The target is a DUF1987 domain-containing protein from a Leptospiraceae bacterium.

Target sequence: MNRLHIERTEYTPLVDFNRETLSLVLAGDSYPENTFEFYAPVLGYIEDLLRSDIKGTIQFQFRLNYYNSSTSKILFDLFDLLDEARTRGKAVHIDWLYDERNEVMREAGAEFIQEFPNLQLRLSTFEKDDPAS

Starting nanobody, numbered sequentially along the chain: QVQLQESGGGLVQAGGSLRLSCAASGSTSGIYYIGWYRQAPGKEREQVAGIYPIGITDYADSVKGRFTISRDNDTVYLQMNSLKPEDTAVYYCAAKVFLGDSFLRTSDYWGQGTQVTVSS

In silico complex, binder last:
């Protein structure tokens, strides 16, 4: 599969898949004008990645500063896809990274842990060099 | 429902070129991927090339550098250069589609295929 790379904008996050590290990053802000139009190719690519023959653990990193309610629905769908993939035996690790001063994003991550306990989603603060900063 | 119509197949000599077209119609808003697949007699169907709406492409190793996939709205093209006899197959266009407003359900839609024959 080719690299996925969508540059960050004021309204949409960075989306990047690094084939060497098997890292998929969502970073920045998310309140697109048309949420389905932006996220359909992203979620389609991720679905194909999760069904691929790639050996090794796929690392998902969420480094969001802000997102709206329509993006929240996308994230629930994405975590459902990840949960299903783990049930099939796909190796995925999921990190929710937040700025230590961003209590809203910390609480959002905590809610996703409660909603998806089998994902073993981890919370941590991100470092100053991360793309979301 | 999505309908796919392939065109551009035919007979060509080795070293020649063909351009296949796949026109999508119907409920196309949920399409997240259109790909070309091929099946030679006695062989399994294999992925040749595909494209996501945002321009991300992939290719089978056997066609890299010779085939180019591109998209113009709801039409996807496969430019096939430096054709070899082993490229002889029926070429199918297929679309992967999200059903409804959720990313949890998908379906695949297939065209009827177009024959490509490469003579030596």
């Amino acid at each position: 599969m080719n690299r996925l790379h969508i540059e960050r904008t004021e309204y949409t996050p960075l989306v990047d898949f690094n084939r060497e590290t098997l890292s998929l990053v969502l970073a920045g802000d998310s309140y697109p004008e048309n949420t389905f139009e932006f996220y359909a190719p992203v979620l389609g690519y991720i679905e194909d990645l999760l069904r691929s023959d790639i050996k090794g653990t796929i690392q998902f990193q969420f480094r969001l500063n802000y997102y709206n309610s329509s993006t929240s629905k996308i994230l629930f769908d994405l975590f459902d896809l990840l949960d299903e993939a783990r049930t099939r035996g796909k190796a995925v690790h999921i990190d929710w990274l937040y700025d230590e001063r961003n209590e809203v994003m910390r609480e959002a991550g905590a809610e996703f842990i409660q909603e998806f306990p089998n994902l073993q989603l981890r919370l941590s603060t991100f470092e100053k060099d991360d793309p979301a900063s | 429902q999505v309908q796919l119509q392939e065109s551009g197949g035919g007979l060509v000599q080795a070293g020649g070129s063909l351009r296949l077209s796949c026109a999508a119609s119907g409920s196309t808003s949920g399409i997240y991927y259109i790909g070309w697949y091929r099946q030679a007699p006695g062989k399994e169907r294999e992925q040749v090339a595909g494209i996501y709406p945002i321009g991300i492409t992939d290719y089978a190793d056997s066609v890299k550098g010779r085939f180019t996939i591109s998209r113009d709205n709801d039409t996807v093209y496969l430019q096939m250069n430096s054709l070899k006899p082993e490229d002889t197959a029926v070429y199918y266009c297929a679309a992967k589609v999200f059903l409804g407003d959720s990313f949890l359900r998908t379906s695949d839609y297939w065209g009827q295929g177009t024959q490509v024959t490469v003579s030596s």

All structures and outcomes here are computational predictions, and none has been checked by experiment.

The first trial combines Y52->F and I54->V in the binder's CDR2 with L104->I in CDR3, and predicted binding falls steeply. In the starting design, Y52 lies against target Y45 and hydrogen-bonds to D48, I54 touches target I6 and P41, and L104 rests on target D77, D80 and L81. The substitutions look conservative, but they remove a hydroxyl and reshape two hydrophobic side chains. The variant has no reliable docked structure, and we cannot tell which change is responsible.

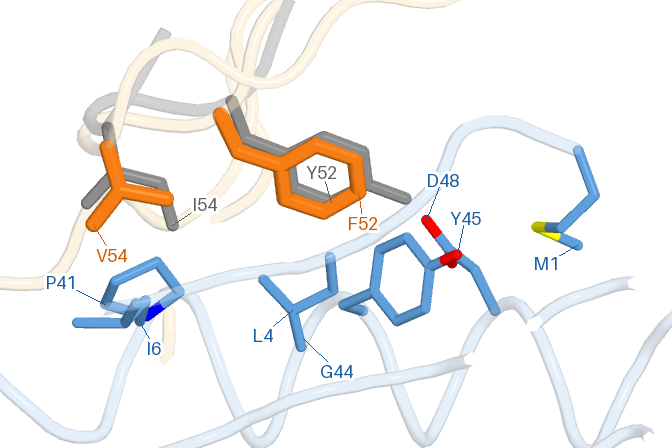
Y52->F and I54->V near target I6, P41, Y45 and D48, with old side chains in gray, new ones in orange and target residues in blue. Only one of the repeated predictions is pictured each time, with dashes for its possible hydrogen bonds; the discussion ignores those that don't recur across predictions.

With G30->M in CDR1, Y52->N and F103->V, computed binding also drops sharply and the complex becomes uncertain. G30 only grazes target F36, but the CDR3 residue F103 sits among target F36, Y39, A40, L43, I74 and D77, and its backbone hydrogen-bonds to D77. Valine would fill much less of that largely hydrophobic site, while asparagine gives up the ring against Y45. Either could contribute.

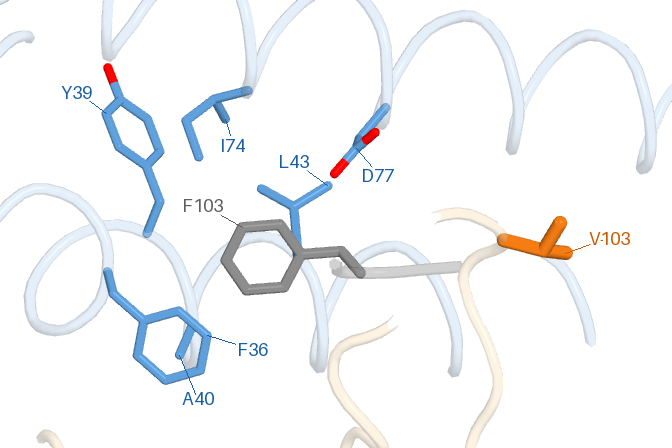
F103->V laid onto the earlier pose, with target F36, Y39, A40, L43, I74 and D77.

F103->Y alone reduces predicted binding. The ring keeps most of its neighbours but loses target Y39 and the backbone hydrogen bond to D77. Binder L104 also loses D77, while binder F98 gains target F36. The added hydroxyl probably fits this greasy site poorly and nudges the loop.

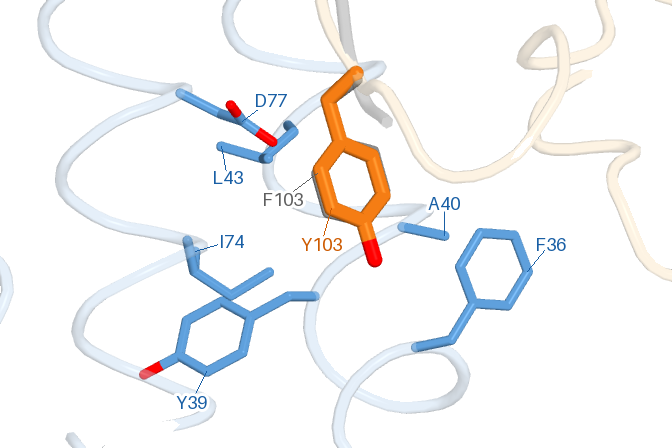
F103->Y among target F36, Y39, A40, L43, I74 and D77.

Pairing Y32->F with F103->T brings computed binding far down and leaves no dependable model of the complex. In CDR1, Y32 lies over target G44, where the lack of a side chain lets a ring approach the helix. Phenylalanine keeps that ring, so I suspect the small, polar threonine at 103, although the lost hydroxyl at 32 may matter too.

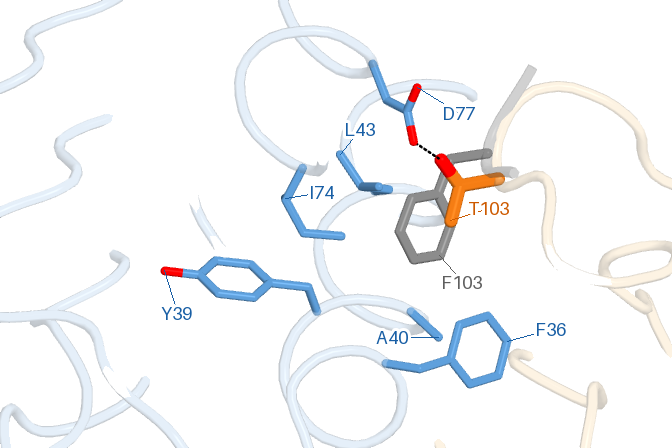
F103->T with target F36, Y39, A40, L43, I74 and D77.

Next come T57->E, S102->N and F103->M, which leave predicted binding essentially unchanged. Binder position 57 keeps its hydrogen bond to target N2, as a backbone interaction can, and binder I54 shifts from target I6 to L4. N102 loses the serine's faint touch on D77, and M103 makes no persistent contact at all. The contacts do not explain why this costs so little, and it cautions against calling F103 indispensable. The starting design remains the parent sequence.

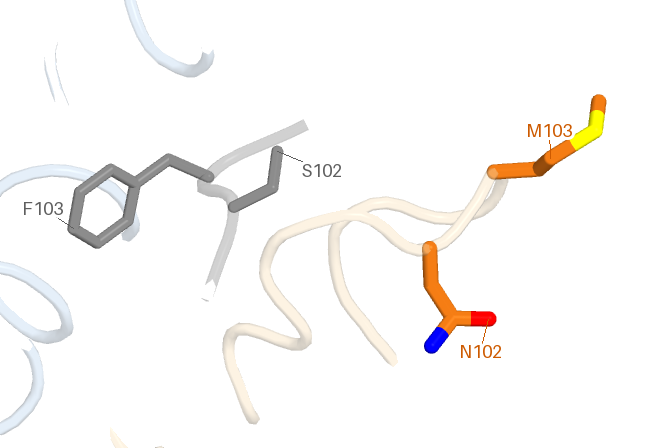
F103->M and S102->N, with the old binder laid onto the new pose and no target residue close enough to draw.

Under the single substitution K96->P, predicted binding is greatly reduced. In the parent sequence this CDR3 lysine forms a salt bridge with target D48, whereas the variant cannot be placed with confidence. Proline removes the charge and restricts the backbone at the base of the loop, and both effects may count.

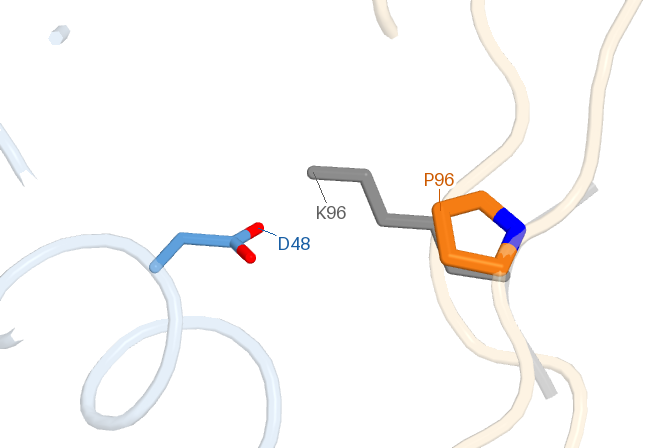
K96->P laid onto the earlier pose, beside target D48.

Y32->K together with G100->F lowers computed binding severely, again without a trustworthy pose. Lysine replaces the flat ring over target G44 with a flexible, charged chain. In CDR3, G100 only brushes target F36, and a bulky residue there may crowd the surface or prevent a turn that glycine allows. The two effects cannot be separated.

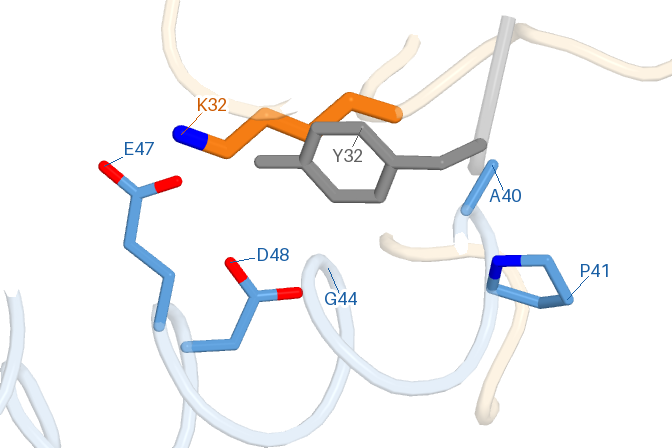
Y32->K near target A40, P41, G44, E47 and D48.

The trial of P53->G, R105->K and S107->A improves predicted binding, and this variant becomes the parent sequence. Position 53 in CDR2 skims target P41 both before and after, and the two CDR3 positions have no lasting contact in either form. Glycine might let CDR2 settle more comfortably, but the contacts show no cause, and the gain belongs to the three together.

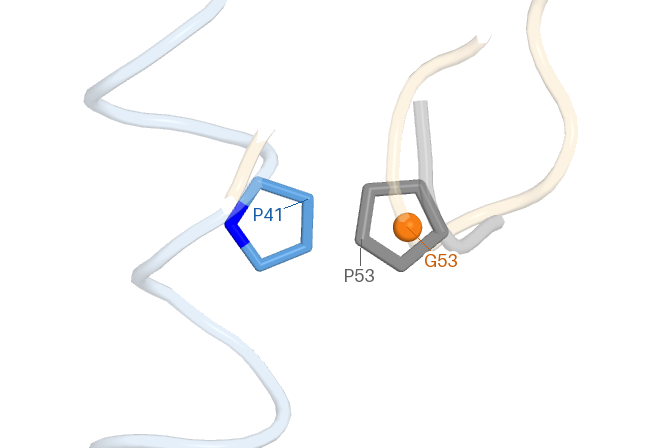
P53->G beside target P41.

When Y32->E is combined with I56->R, computed binding plunges and no convincing complex emerges. In the current parent sequence, Y32 both covers target G44 and hydrogen-bonds to D48, so glutamate would bring a negative charge toward another carboxylate. Arginine at 56 puts a charge where isoleucine meets target L4 on a strand. Both are plausible liabilities.

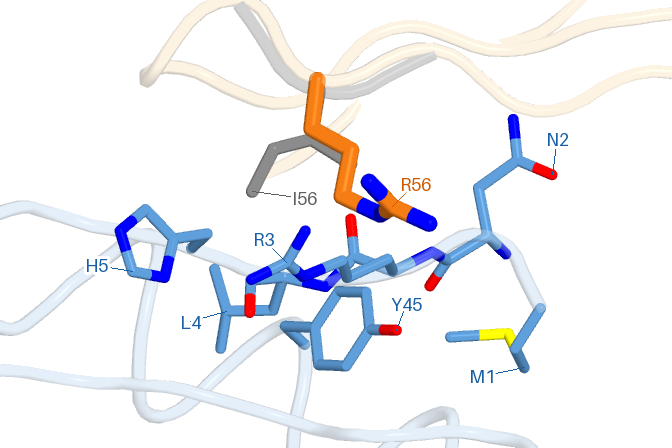
I56->R laid onto the earlier pose, near target residues M1 to H5 and Y45.

For K96->R, predicted binding goes down. Arginine keeps the salt bridge to target D48, and binder D101 even gains a backbone hydrogen bond to target K73, so the contacts offer no clear reason. Perhaps the broad guanidinium group fits less neatly than lysine's compact amine.

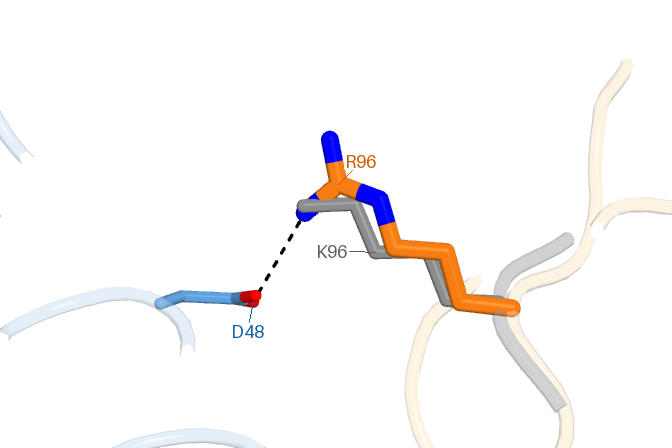
K96->R beside target D48.

Computed binding goes up with G30->N and D108->E, and both are carried forward. Where glycine hardly reached target F36, N30 now rests against the ring. Binder Y52 also gains target G44, and binder I56 gains Y45, suggesting a closer fit along that helix. E108 in CDR3, like the aspartate before it, has no consistent target contact. N30 is the more obvious explanation, but it is not tested alone.

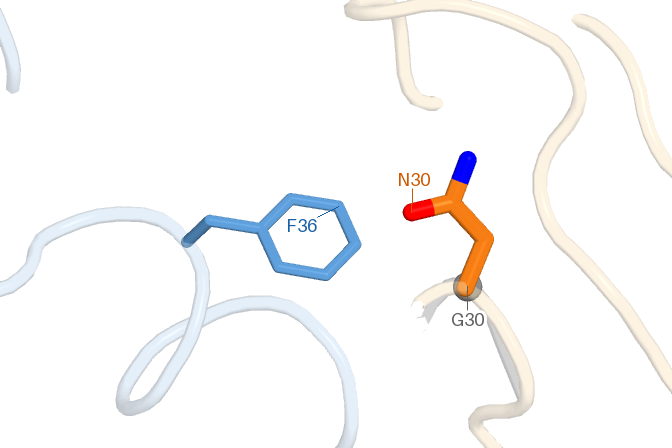
G30->N beside target F36.

K96->R is then tried in this new parent sequence, and predicted binding is again reduced. Both residues lie against target D48 and form the salt bridge, but with arginine, binder I56 loses target Y45. The same result in two backgrounds suggests that side-chain shape matters here as well as charge.

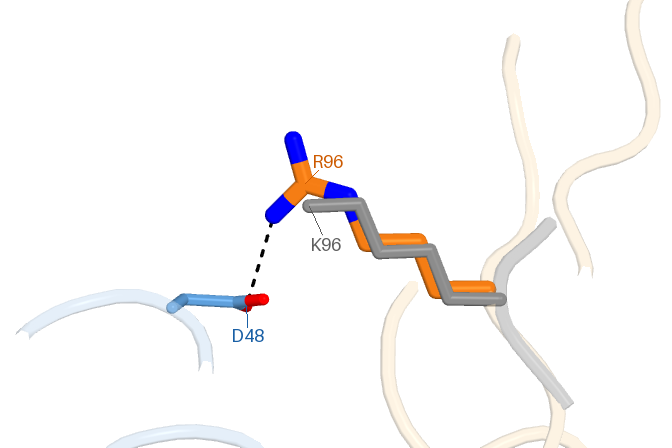
K96->R in the updated parent sequence, with target D48.

T106->P in CDR3 makes no appreciable difference to computed binding. Threonine has no stable contact, whereas proline meets target E47, and the binder's K105 backbone hydrogen-bonds to that same residue. Binder F103 gains target L81 and L104 gains E84. Against that, F103 loses A40, I56 loses Y45, and binder D58 loses its hydrogen bond to the backbone of target N2. The gains and losses appear to cancel, and the threonine stays.

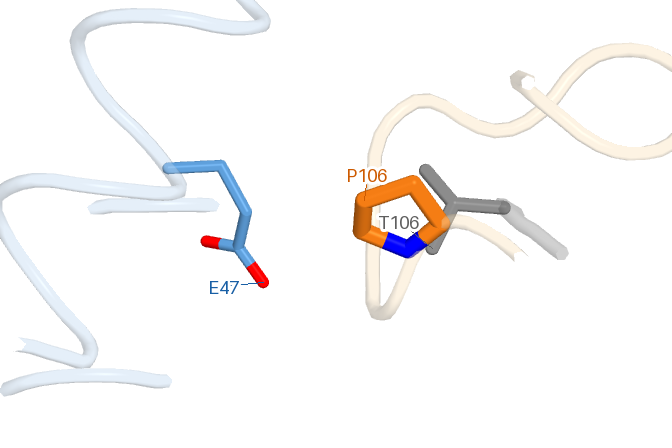
T106->P beside target E47.

G53->R produces a large fall in predicted binding. Arginine makes fuller contact with target P41 than glycine does, but the rest of CDR2 suffers: Y52 loses target G44, I56 loses I6, and D58 loses its hydrogen bond to N2. Since both proline and glycine are accommodated here, the long, charged side chain probably pushes the loop out of position.

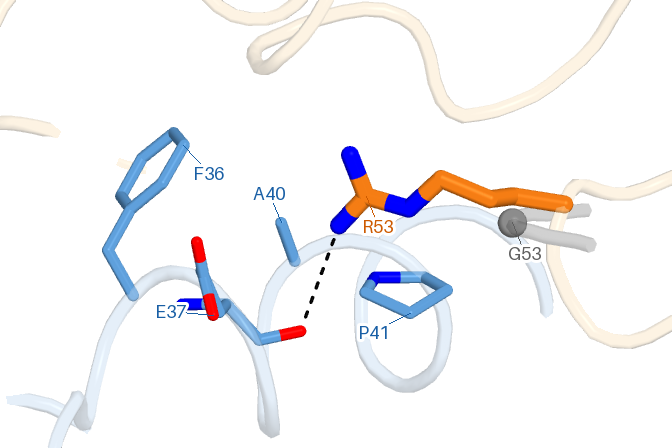
G53->R near target F36, E37, A40 and P41.

With D58->F and Y59->G in CDR2, predicted binding holds about level. D58 touches target M1 and N2 and hydrogen-bonds to the N2 backbone, while phenylalanine keeps only the contact with N2. Position 59 stays marginally near N2. Elsewhere, binder I56 loses Y45, L104 loses D77, and F103 loses its backbone hydrogen bond to D77. These interactions seem to have some slack, but neither substitution is kept.

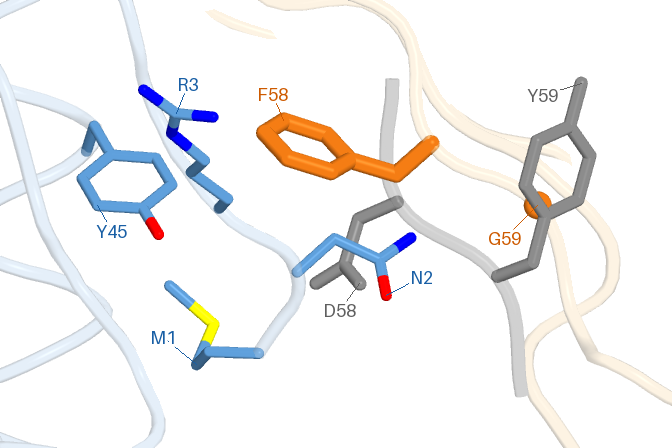
D58->F and Y59->G near target M1, N2, R3 and Y45.

G55->D in CDR2 improves predicted binding and is retained. Neither glycine nor aspartate holds a contact with the target, and the only change elsewhere is that binder I56 loses target Y45, so the contacts do not account for the gain. Aspartate often suits tight turns and may steady the loop, but that is conjecture.

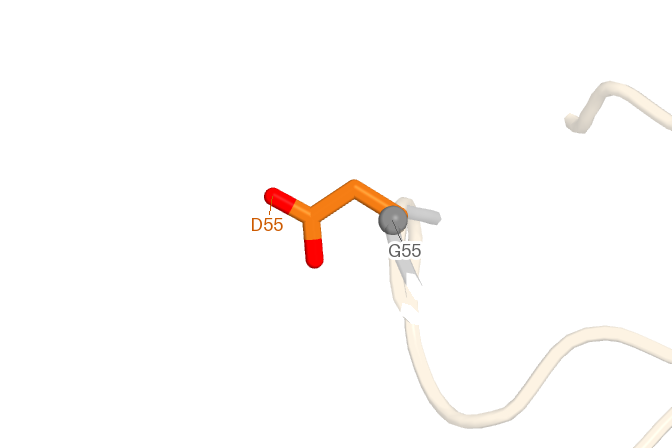
G55->D, with no target residue close enough to draw.

That variant is the best of the run, with a confidently modelled interface and predicted binding far above that of the starting design. It carries G30->N, P53->G, G55->D, R105->K, S107->A and D108->E.

Final sequence: QVQLQESGGGLVQAGGSLRLSCAASGSTSNIYYIGWYRQAPGKEREQVAGIYGIDITDYADSVKGRFTISRDNDTVYLQMNSLKPEDTAVYYCAAKVFLGDSFLKTAEYWGQGTQVTVSS

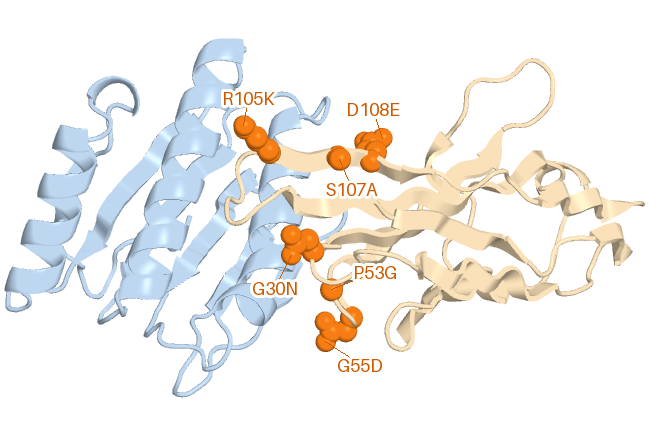
The final complex, with the target in pale blue, the binder in pale orange and side chains that differ from the start as orange spheres.

The predictions favor a binder that covers the target's helical surface from F36 to D48 with aromatic rings: Y32 over G44, Y52 against P41, G44 and Y45, and F98 on A40, L43 and G44. Target D48 is best served by the Y52 hydroxyl and by lysine at 96, where arginine does worse and proline much worse. Phenylalanine at 103 fills the site formed by target F36, A40, L43, I74 and D77, with L104 alongside on D77, D80 and L81. Tyrosine at 103 is disfavored, while methionine is tolerated in the one combination tried. At the edges, N30 meets target F36, the hydrophobic I56 meets L4 and I6, and D58 makes an apparently dispensable contact with the N-terminus.

The predictions also favor keeping position 53 compact, and they argue against combinations that shrink the contacting hydrophobic side chains or put charges at 32 and 56. The computed gains come from substitutions at the rim or away from direct contact, with the central residues left intact.